Scientist: How can a small helical protein grip a β-sheet face where nonpolar patches lie among polar side chains? The target is a jacalin-like lectin domain protein from Mycena albidolilacea.

Target sequence: MTLHGGNGGEPFDDGTGGSVRPRLSAIIVRYGWRLDFIQCQYDDGTFTQGHGGEGGQEQVFQLLPDEHIVSISGRSADEVDGIQFTTNTGRQSPYFGGSGGNAFVDPAPQGMRLYSFRGRSAARVDALAPNWV

Starting minibinder, 78 residues: MRELAKAILGLVDVTTPEEMEQILKQLMRQFTLEQSEELYRAMIEEIEALAARGKMRPALAEILKKVAARAYEERLRQ

Predicted starting complex, target first:
């Protein structure tokens, strides 16, 4: 249960859903030298709150219908420097961010998948951890 | 363990071999010996696959196979 990053910003926790969990369908990121923004989208058309700011460039990592995320990896220190996603089929997002900080790999427990994030944010993403379900 | 090996090796362009060794050691400390062996074998297979597809230079592939072996050897001593 490791939070990747530092102690800046304000805490957030998007939770693990209720008795009904829409399927995670995409992750929206903004990045430059750091991870600037992160937000989850679900297949019922809902979104988590966006976390971070308007800096960086935007990309959307779209999941295929039978895909779910089984690992997040990246680099972090005082903030999240970068992040990459790996799916159950071994498909990977681009690496979103820069090369500062220290490397981490955070695999899902067996049989679990990414649902949302918790962490800390302000103008950028100060810290991040996966909520596995 | 194939997806985890892919996740680790997905960082190759933004990590050093030394950083990869530490990631592997940290994960293997949390795993059983059987799980650590499975991860080691998955790393070797994925490194060889990347090299065969031209996605990894042969010299780097040899370095990373030794990195994986060192991490696994350390786990065996625990």
């Amino acid at each position: 249960m490791t939070l990747h990053g530092g102690n800046g910003g304000e805490p957030f926790d998007d939770g693990t859903g209720g008795s009904v969990r829409p399927r995670l369908s995409a992750i929206i990121v903004r990045y430059g030298w750091r991870l600037d923004f992160i937000q989850c989208q679900y297949d019922d058309g809902t979104f988590t709150q966006g976390h971070g700011g308007e800096g960086g460039q935007e990309q959307v990592f779209q999941l295929l219908p039978d895909e779910h995320i089984v690992s997040i990896s990246g680099r972090s220190a005082d903030e999240v420097d970068g992040i990459q996603f790996t799916t159950n089929t071994g498909r990977q997002s681009p690496y979103f961010g820069g090369s500062g900080g220290n490397a981490f790999v955070d695999p899902a427990p067996q049989g679990m998948r990414l649902y949302s994030f918790r962490g800390r944010s302000a103008a950028r993403v100060d810290a991040l951890a996966p909520n596995w379900v | 363990m194939r997806e985890l090996a892919k996740a680790i090796l997905g960082l190759v362009d933004v990590t050093t071999p030394e950083e990869m060794e530490q990631i592997l050691k940290q994960l293997m400390r949390q795993f059983t010996l059987e799980q650590s062996e499975e991860l080691y074998r998955a790393m070797i297979e994925e490194i060889e696959a990347l090299a065969a597809r031209g996605k990894m230079r042969p010299a780097l592939a040899e370095i990373l196979k030794k990195v994986a072996a060192r991490a696994y050897e350390e786990r065996l001593r625990q």

Colleague: It has to cover those patches without stranding polar groups away from water. Nothing here has been made or tested, so all structures and binding effects are predictions. The binder lays helices 1 and 2 and their connecting loop against the target. Every mutation is in the binder, and each candidate is compared with the parent, the best design so far.

Scientist: What happens with T15Q and I23A?

Colleague: Predicted binding is much weaker. In the parent, loop residue T15 only grazes target R75 and A103, while I23 in helix 2 rests on target A103 and V105. Alanine probably leaves that nonpolar patch underfilled, but the candidate has no reliable pose to confirm it.

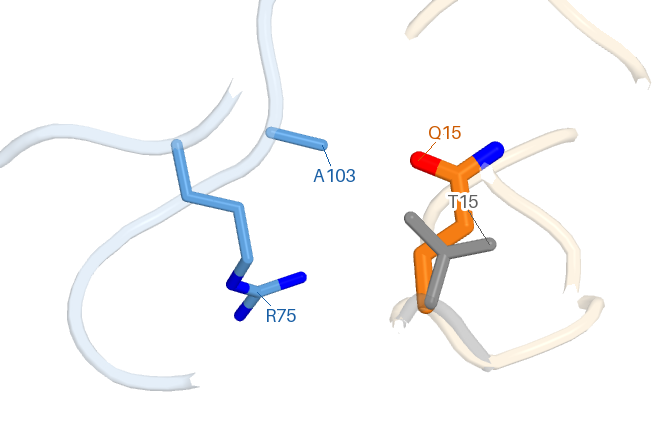
T15Q near target R75 and A103, with the old side chain gray, the new one orange and target residues blue. In every panel, a dashed line is a polar contact in that particular model; only those that persist from model to model count as bonds in the text.

Scientist: And A7K with G10A, both in helix 1?

Colleague: That is expected to be a much weaker binder, with no dependable placement. A7 sits against target T86, and G10 skims target Q84 and Q92. Both mutations add bulk where the helix may run too close to accept it.

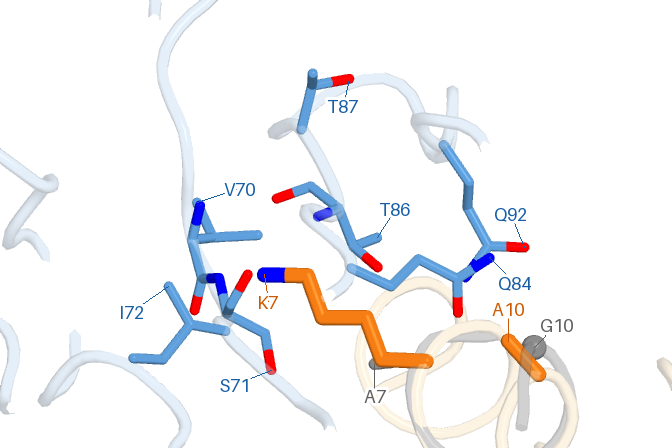
A7K and G10A, overlaid on the earlier pose, near target Q84, T86 and Q92.

Scientist: How about A7H and L11Y?

Colleague: Predicted binding is far weaker. Rings replace both the methyl group facing target T86 and the helix 1 leucine lying on target S73 and Y95. Either could crowd the sheet, though the new contacts are uncertain.

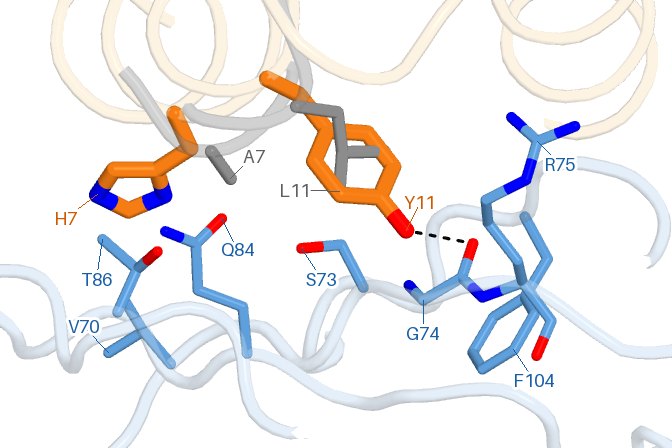
L11Y and A7H near target S73, Q84 and T86.

Scientist: What do I8V and G10S do?

Colleague: They give much weaker predicted binding, and no clear pose. I8 in helix 1 touches target V105, and valine shortens it by a carbon. Serine adds a side chain beside target Q84 and Q92. This pair alone cannot tell us which matters.

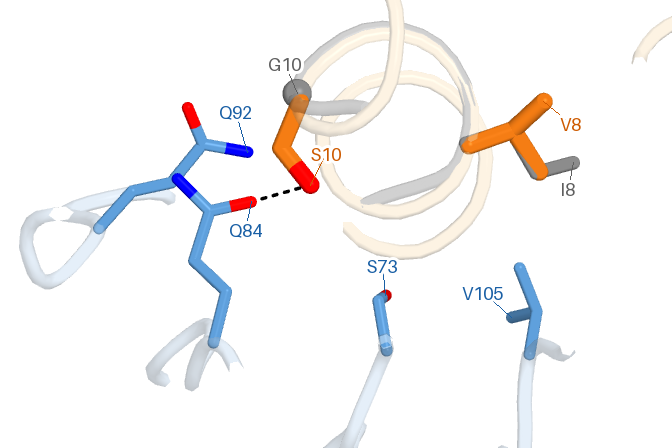
G10S and I8V near target Q84, Q92 and V105.

Scientist: Suppose we take V14E and E19Q.

Colleague: We should expect a far weaker binder. Loop residue V14 lies against target R75 and Y95, and its backbone hydrogen-bonds to that arginine. E19 in helix 2 forms a salt bridge with it, which neutral glutamine cannot. With the pose uncertain, nothing shows that E14 takes over.

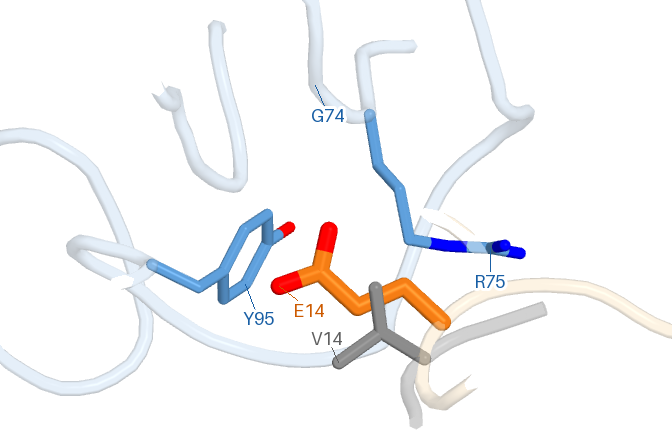
V14E, overlaid on the earlier pose, near target R75 and Y95.

Scientist: What about A7Y with L27F?

Colleague: Predicted binding is much weaker, and the complex is poorly defined. Tyrosine may not fit where A7 meets target T86. L27 in helix 2 leans on target P107, and although phenylalanine stays nonpolar, its flat ring needs a differently shaped space.

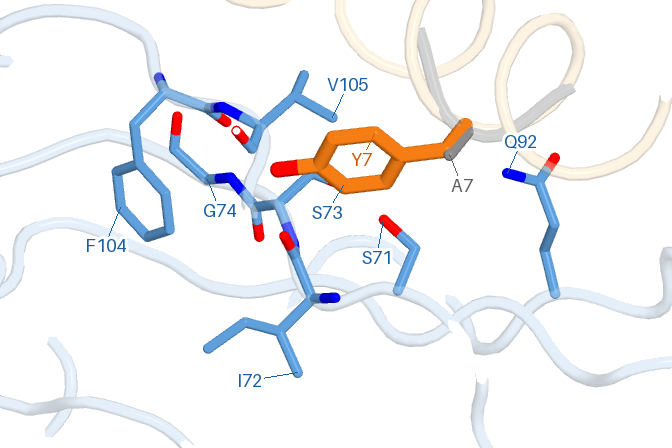
A7Y, overlaid on the earlier pose, near target S71, S73 and V105.

Scientist: How do V14F and E19D fare?

Colleague: The candidate is expected to be a much weaker binder. Aspartate keeps the charge but may not reach target R75, while phenylalanine may crowd target R75 and Y95. No trustworthy pose separates those possibilities.

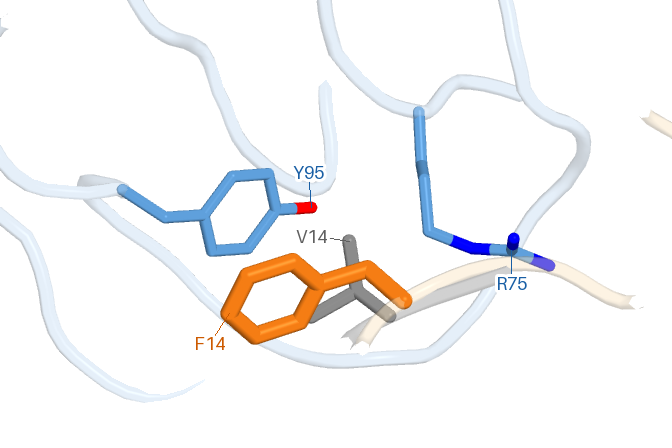
V14F near target R75 and Y95.

Scientist: And L4H with T15D?

Colleague: Far weaker binding is predicted, without a settled pose. L4 in helix 1 covers target P107, which may suit polar histidine less well. Aspartate at 15 could in principle attract target R75, but no such pairing is established.

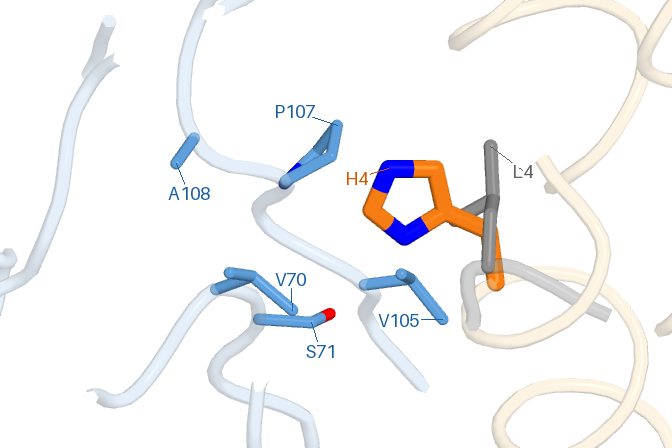
L4H near target V70, V105 and P107.

Scientist: What comes of G10L and I23W?

Colleague: Predicted binding is much weaker. Leucine adds bulk near target Q84 and Q92, and tryptophan is far larger than the isoleucine on target A103 and V105. Extra nonpolar surface helps only if it fits, and no convincing fit emerges.

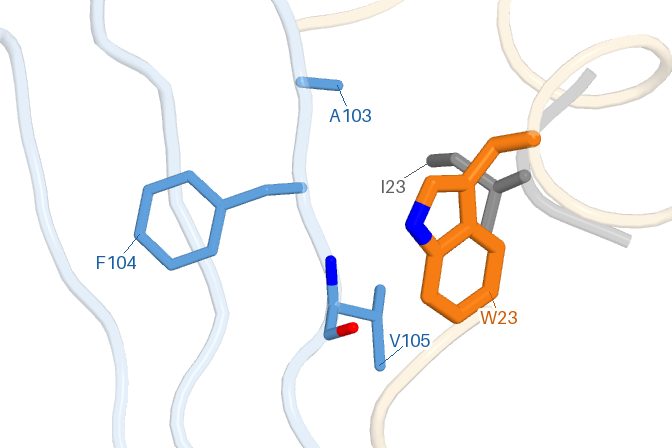
I23W, overlaid on the earlier pose, near target A103, F104 and V105.

Scientist: Take A7V and T15V.

Colleague: That should be a far weaker binder, and its placement is uncertain. T15V swaps a hydroxyl for a methyl beside target R75 and A103. A7V adds branching against target T86, where even modest growth may be too much.

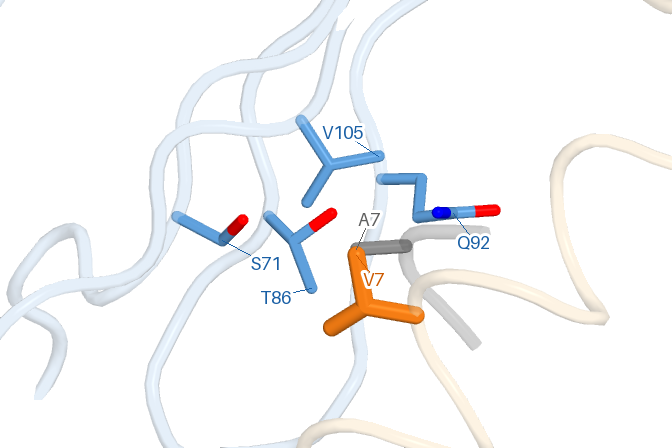
A7V near target S71, T86 and Q92.

Scientist: What about I8V with L64Y?

Colleague: Predicted binding is much stronger, and this becomes the parent. V8 still touches target V105. Position 64, in helix 4, makes no consistent target contact as leucine or tyrosine, so the contacts do not explain the gain, and neither mutation gets sole credit. Since valine is tolerated here, G10S becomes the likelier culprit in the earlier pair.

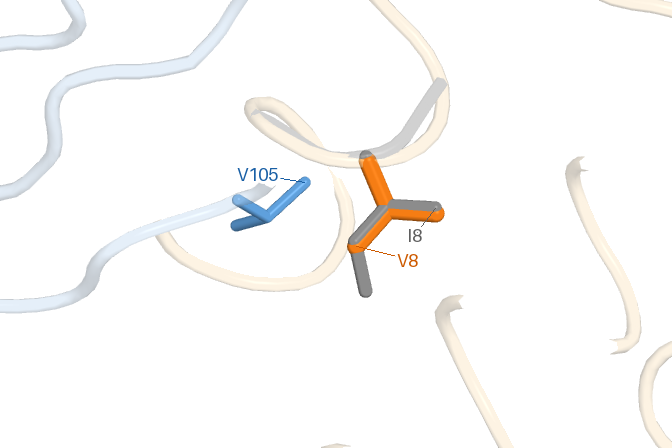
I8V beside target V105.

Scientist: How do L11Q and Y64L change things?

Colleague: They make predicted binding far weaker. Q11 hydrogen-bonds to target S73 and Q84 but gives up leucine's contact with target Y95, and binder V14 stops resting on target R75. The new bonds may not repay the cost of taking an amide out of water. Reverting position 64, still away from the target, could also contribute.

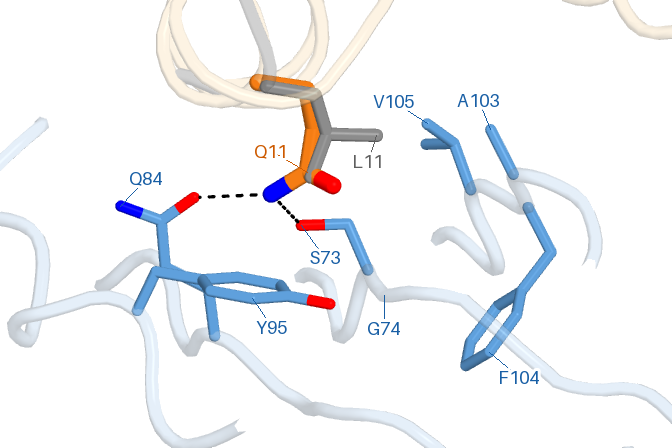
L11Q near target S73, Q84 and Y95.

Scientist: And A7K with I23V?

Colleague: A much weaker binder is expected, with no reliable pose. Lysine again brings length and charge toward target T86, while valine offers less surface to target A103 and V105.

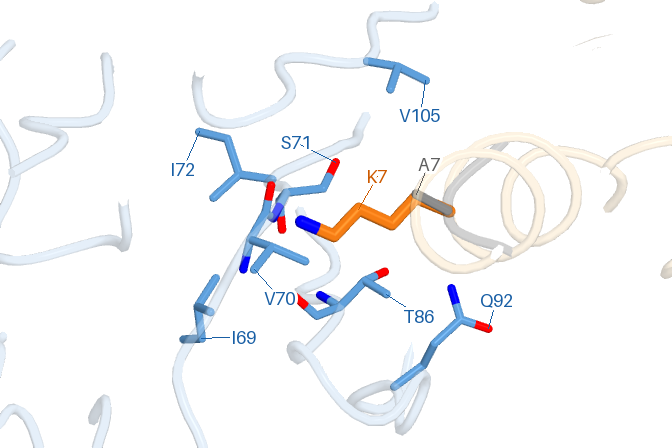
A7K, overlaid on the earlier pose, near target V70, S71 and T86.

Scientist: What do you make of A7R and L39F?

Colleague: Predicted binding is far weaker, and the placement is doubtful. L39 in helix 3 has no steady target contact, though phenylalanine could disturb the binder's fold. Arginine facing target T86 fits a pattern: every enlargement of A7 so far accompanies a large loss.

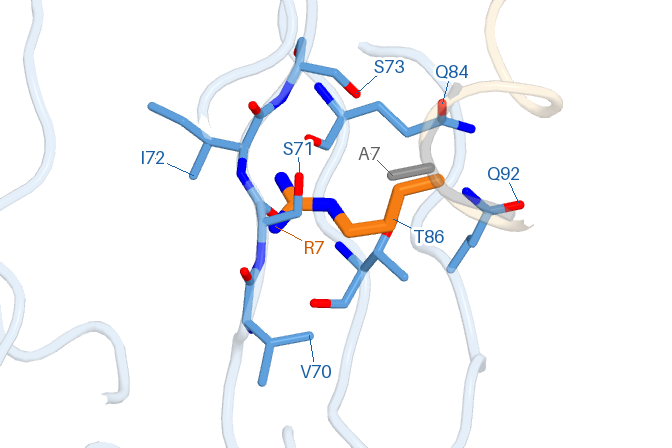
A7R, overlaid on the earlier pose, near target S71, Q84 and T86.

Scientist: How about I23A and L27H?

Colleague: Much weaker binding is predicted. In this parent, I23 and L27 together cover target A103, V105 and P107. Shrinking one and making the other polar plausibly undoes that cover, though the resulting pose is unclear.

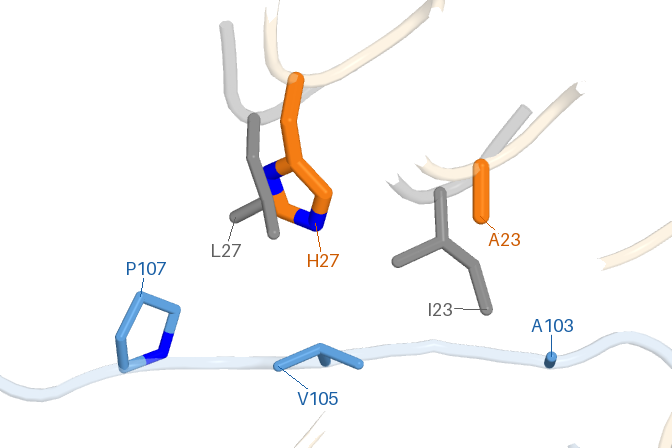
L27H and I23A near target A103, V105 and P107.

Scientist: What happens with E3L and L4V in helix 1?

Colleague: The candidate is expected to be a stronger binder and becomes the parent. In the previous parent, E3 rests on target N88; L3 holds that contact and also lies against target V70, a natural partner for a nonpolar side chain. V4 retains only a light touch on target P107. Better cover of target V70 may outweigh that, but the mutations are never separated.

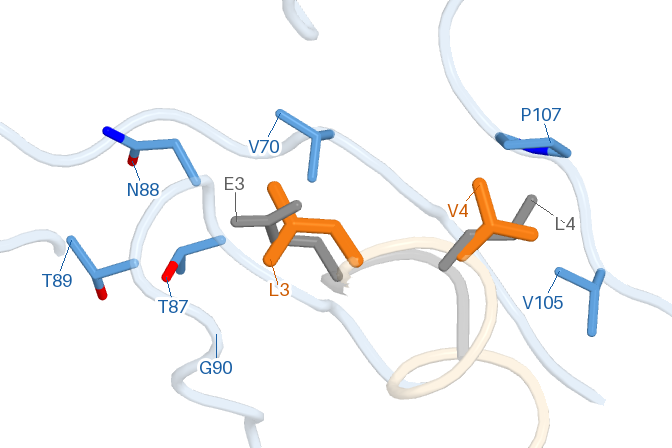
E3L and L4V near target V70, N88 and P107.

Scientist: And V14E with T15E?

Colleague: Predicted binding is much weaker. E14 keeps the backbone hydrogen bond to target R75 and the contact with target Y95, but no longer nestles against the arginine. E15 merely brushes target R75 and A103, and binder L27 loses target V105. Neither glutamate forms a salt bridge, so nearby opposite charge is apparently not enough.

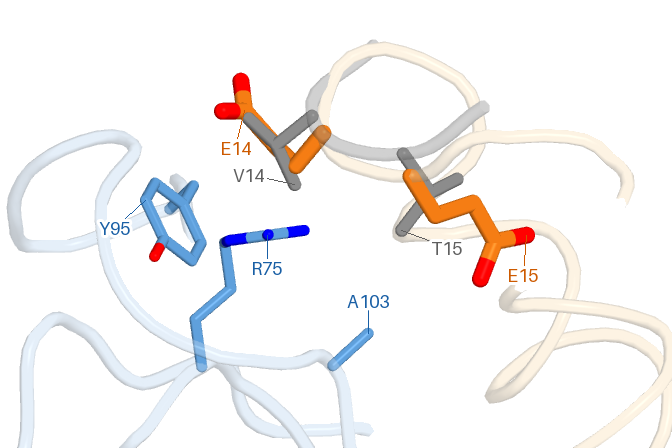
V14E and T15E near target R75, Y95 and A103.

Scientist: What about L3W and E19K?

Colleague: Expect a far weaker binder, with no dependable pose. Lysine puts a positive charge where E19 pairs with target R75, inviting repulsion. Tryptophan may also be too large for leucine's place on target V70 and N88.

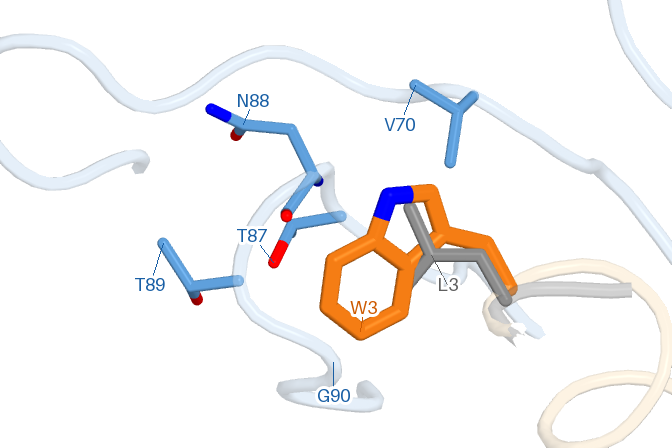
L3W near target V70 and N88.

Scientist: How do L11M and A52G fare?

Colleague: Predicted binding is essentially unchanged, so the parent stays. M11 keeps target S73 and Y95 and adds target G74, while position 52 in helix 3 remains off the interface. Binder A7 regains its contact with target T86, and the G10 backbone hydrogen-bonds to target Q84. However, binder K6, V14 and L27 lose their packing against target G90, R75 and V105, respectively. These shifts may cancel.

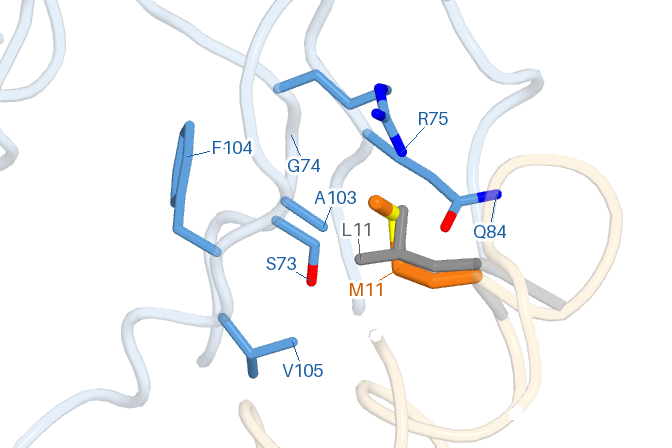
L11M near target S73, G74 and Q84.

Scientist: Which design is best overall?

Colleague: The one carrying E3L, L4V, I8V and L64Y. Its modelled interface is confident, and its predicted binding is much stronger than the starting design's.

Final sequence: MRLVAKAVLGLVDVTTPEEMEQILKQLMRQFTLEQSEELYRAMIEEIEALAARGKMRPALAEIYKKVAARAYEERLRQ

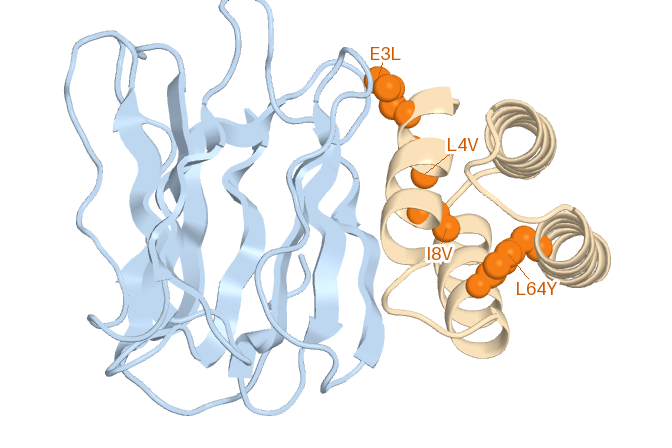
The final complex, with the target pale blue, the binder pale orange and side chains that differ from the start as orange spheres.

Scientist: So what does this target want from a binder?

Colleague: The predictions favor medium-sized nonpolar side chains: binder L3 on target V70 and N88, V8 on target V105, L11 on target S73 and Y95, and I23 and L27 across target A103, V105 and P107. Methionine also appears acceptable at 11. Around target R75, they favor binder V14 for packing and a backbone hydrogen bond, and E19 for a salt bridge. Binder K6 adds packing on target G90 and a backbone hydrogen bond to target Q92. Y64 is worth keeping, though its role is unexplained.

Because the mutations come in pairs, the cautions are inferences. The predictions argue against enlarging binder A7 or G10, resizing I23, replacing E19, adding acids to the loop, or putting polar side chains or bulky rings where those nonpolar residues meet the sheet.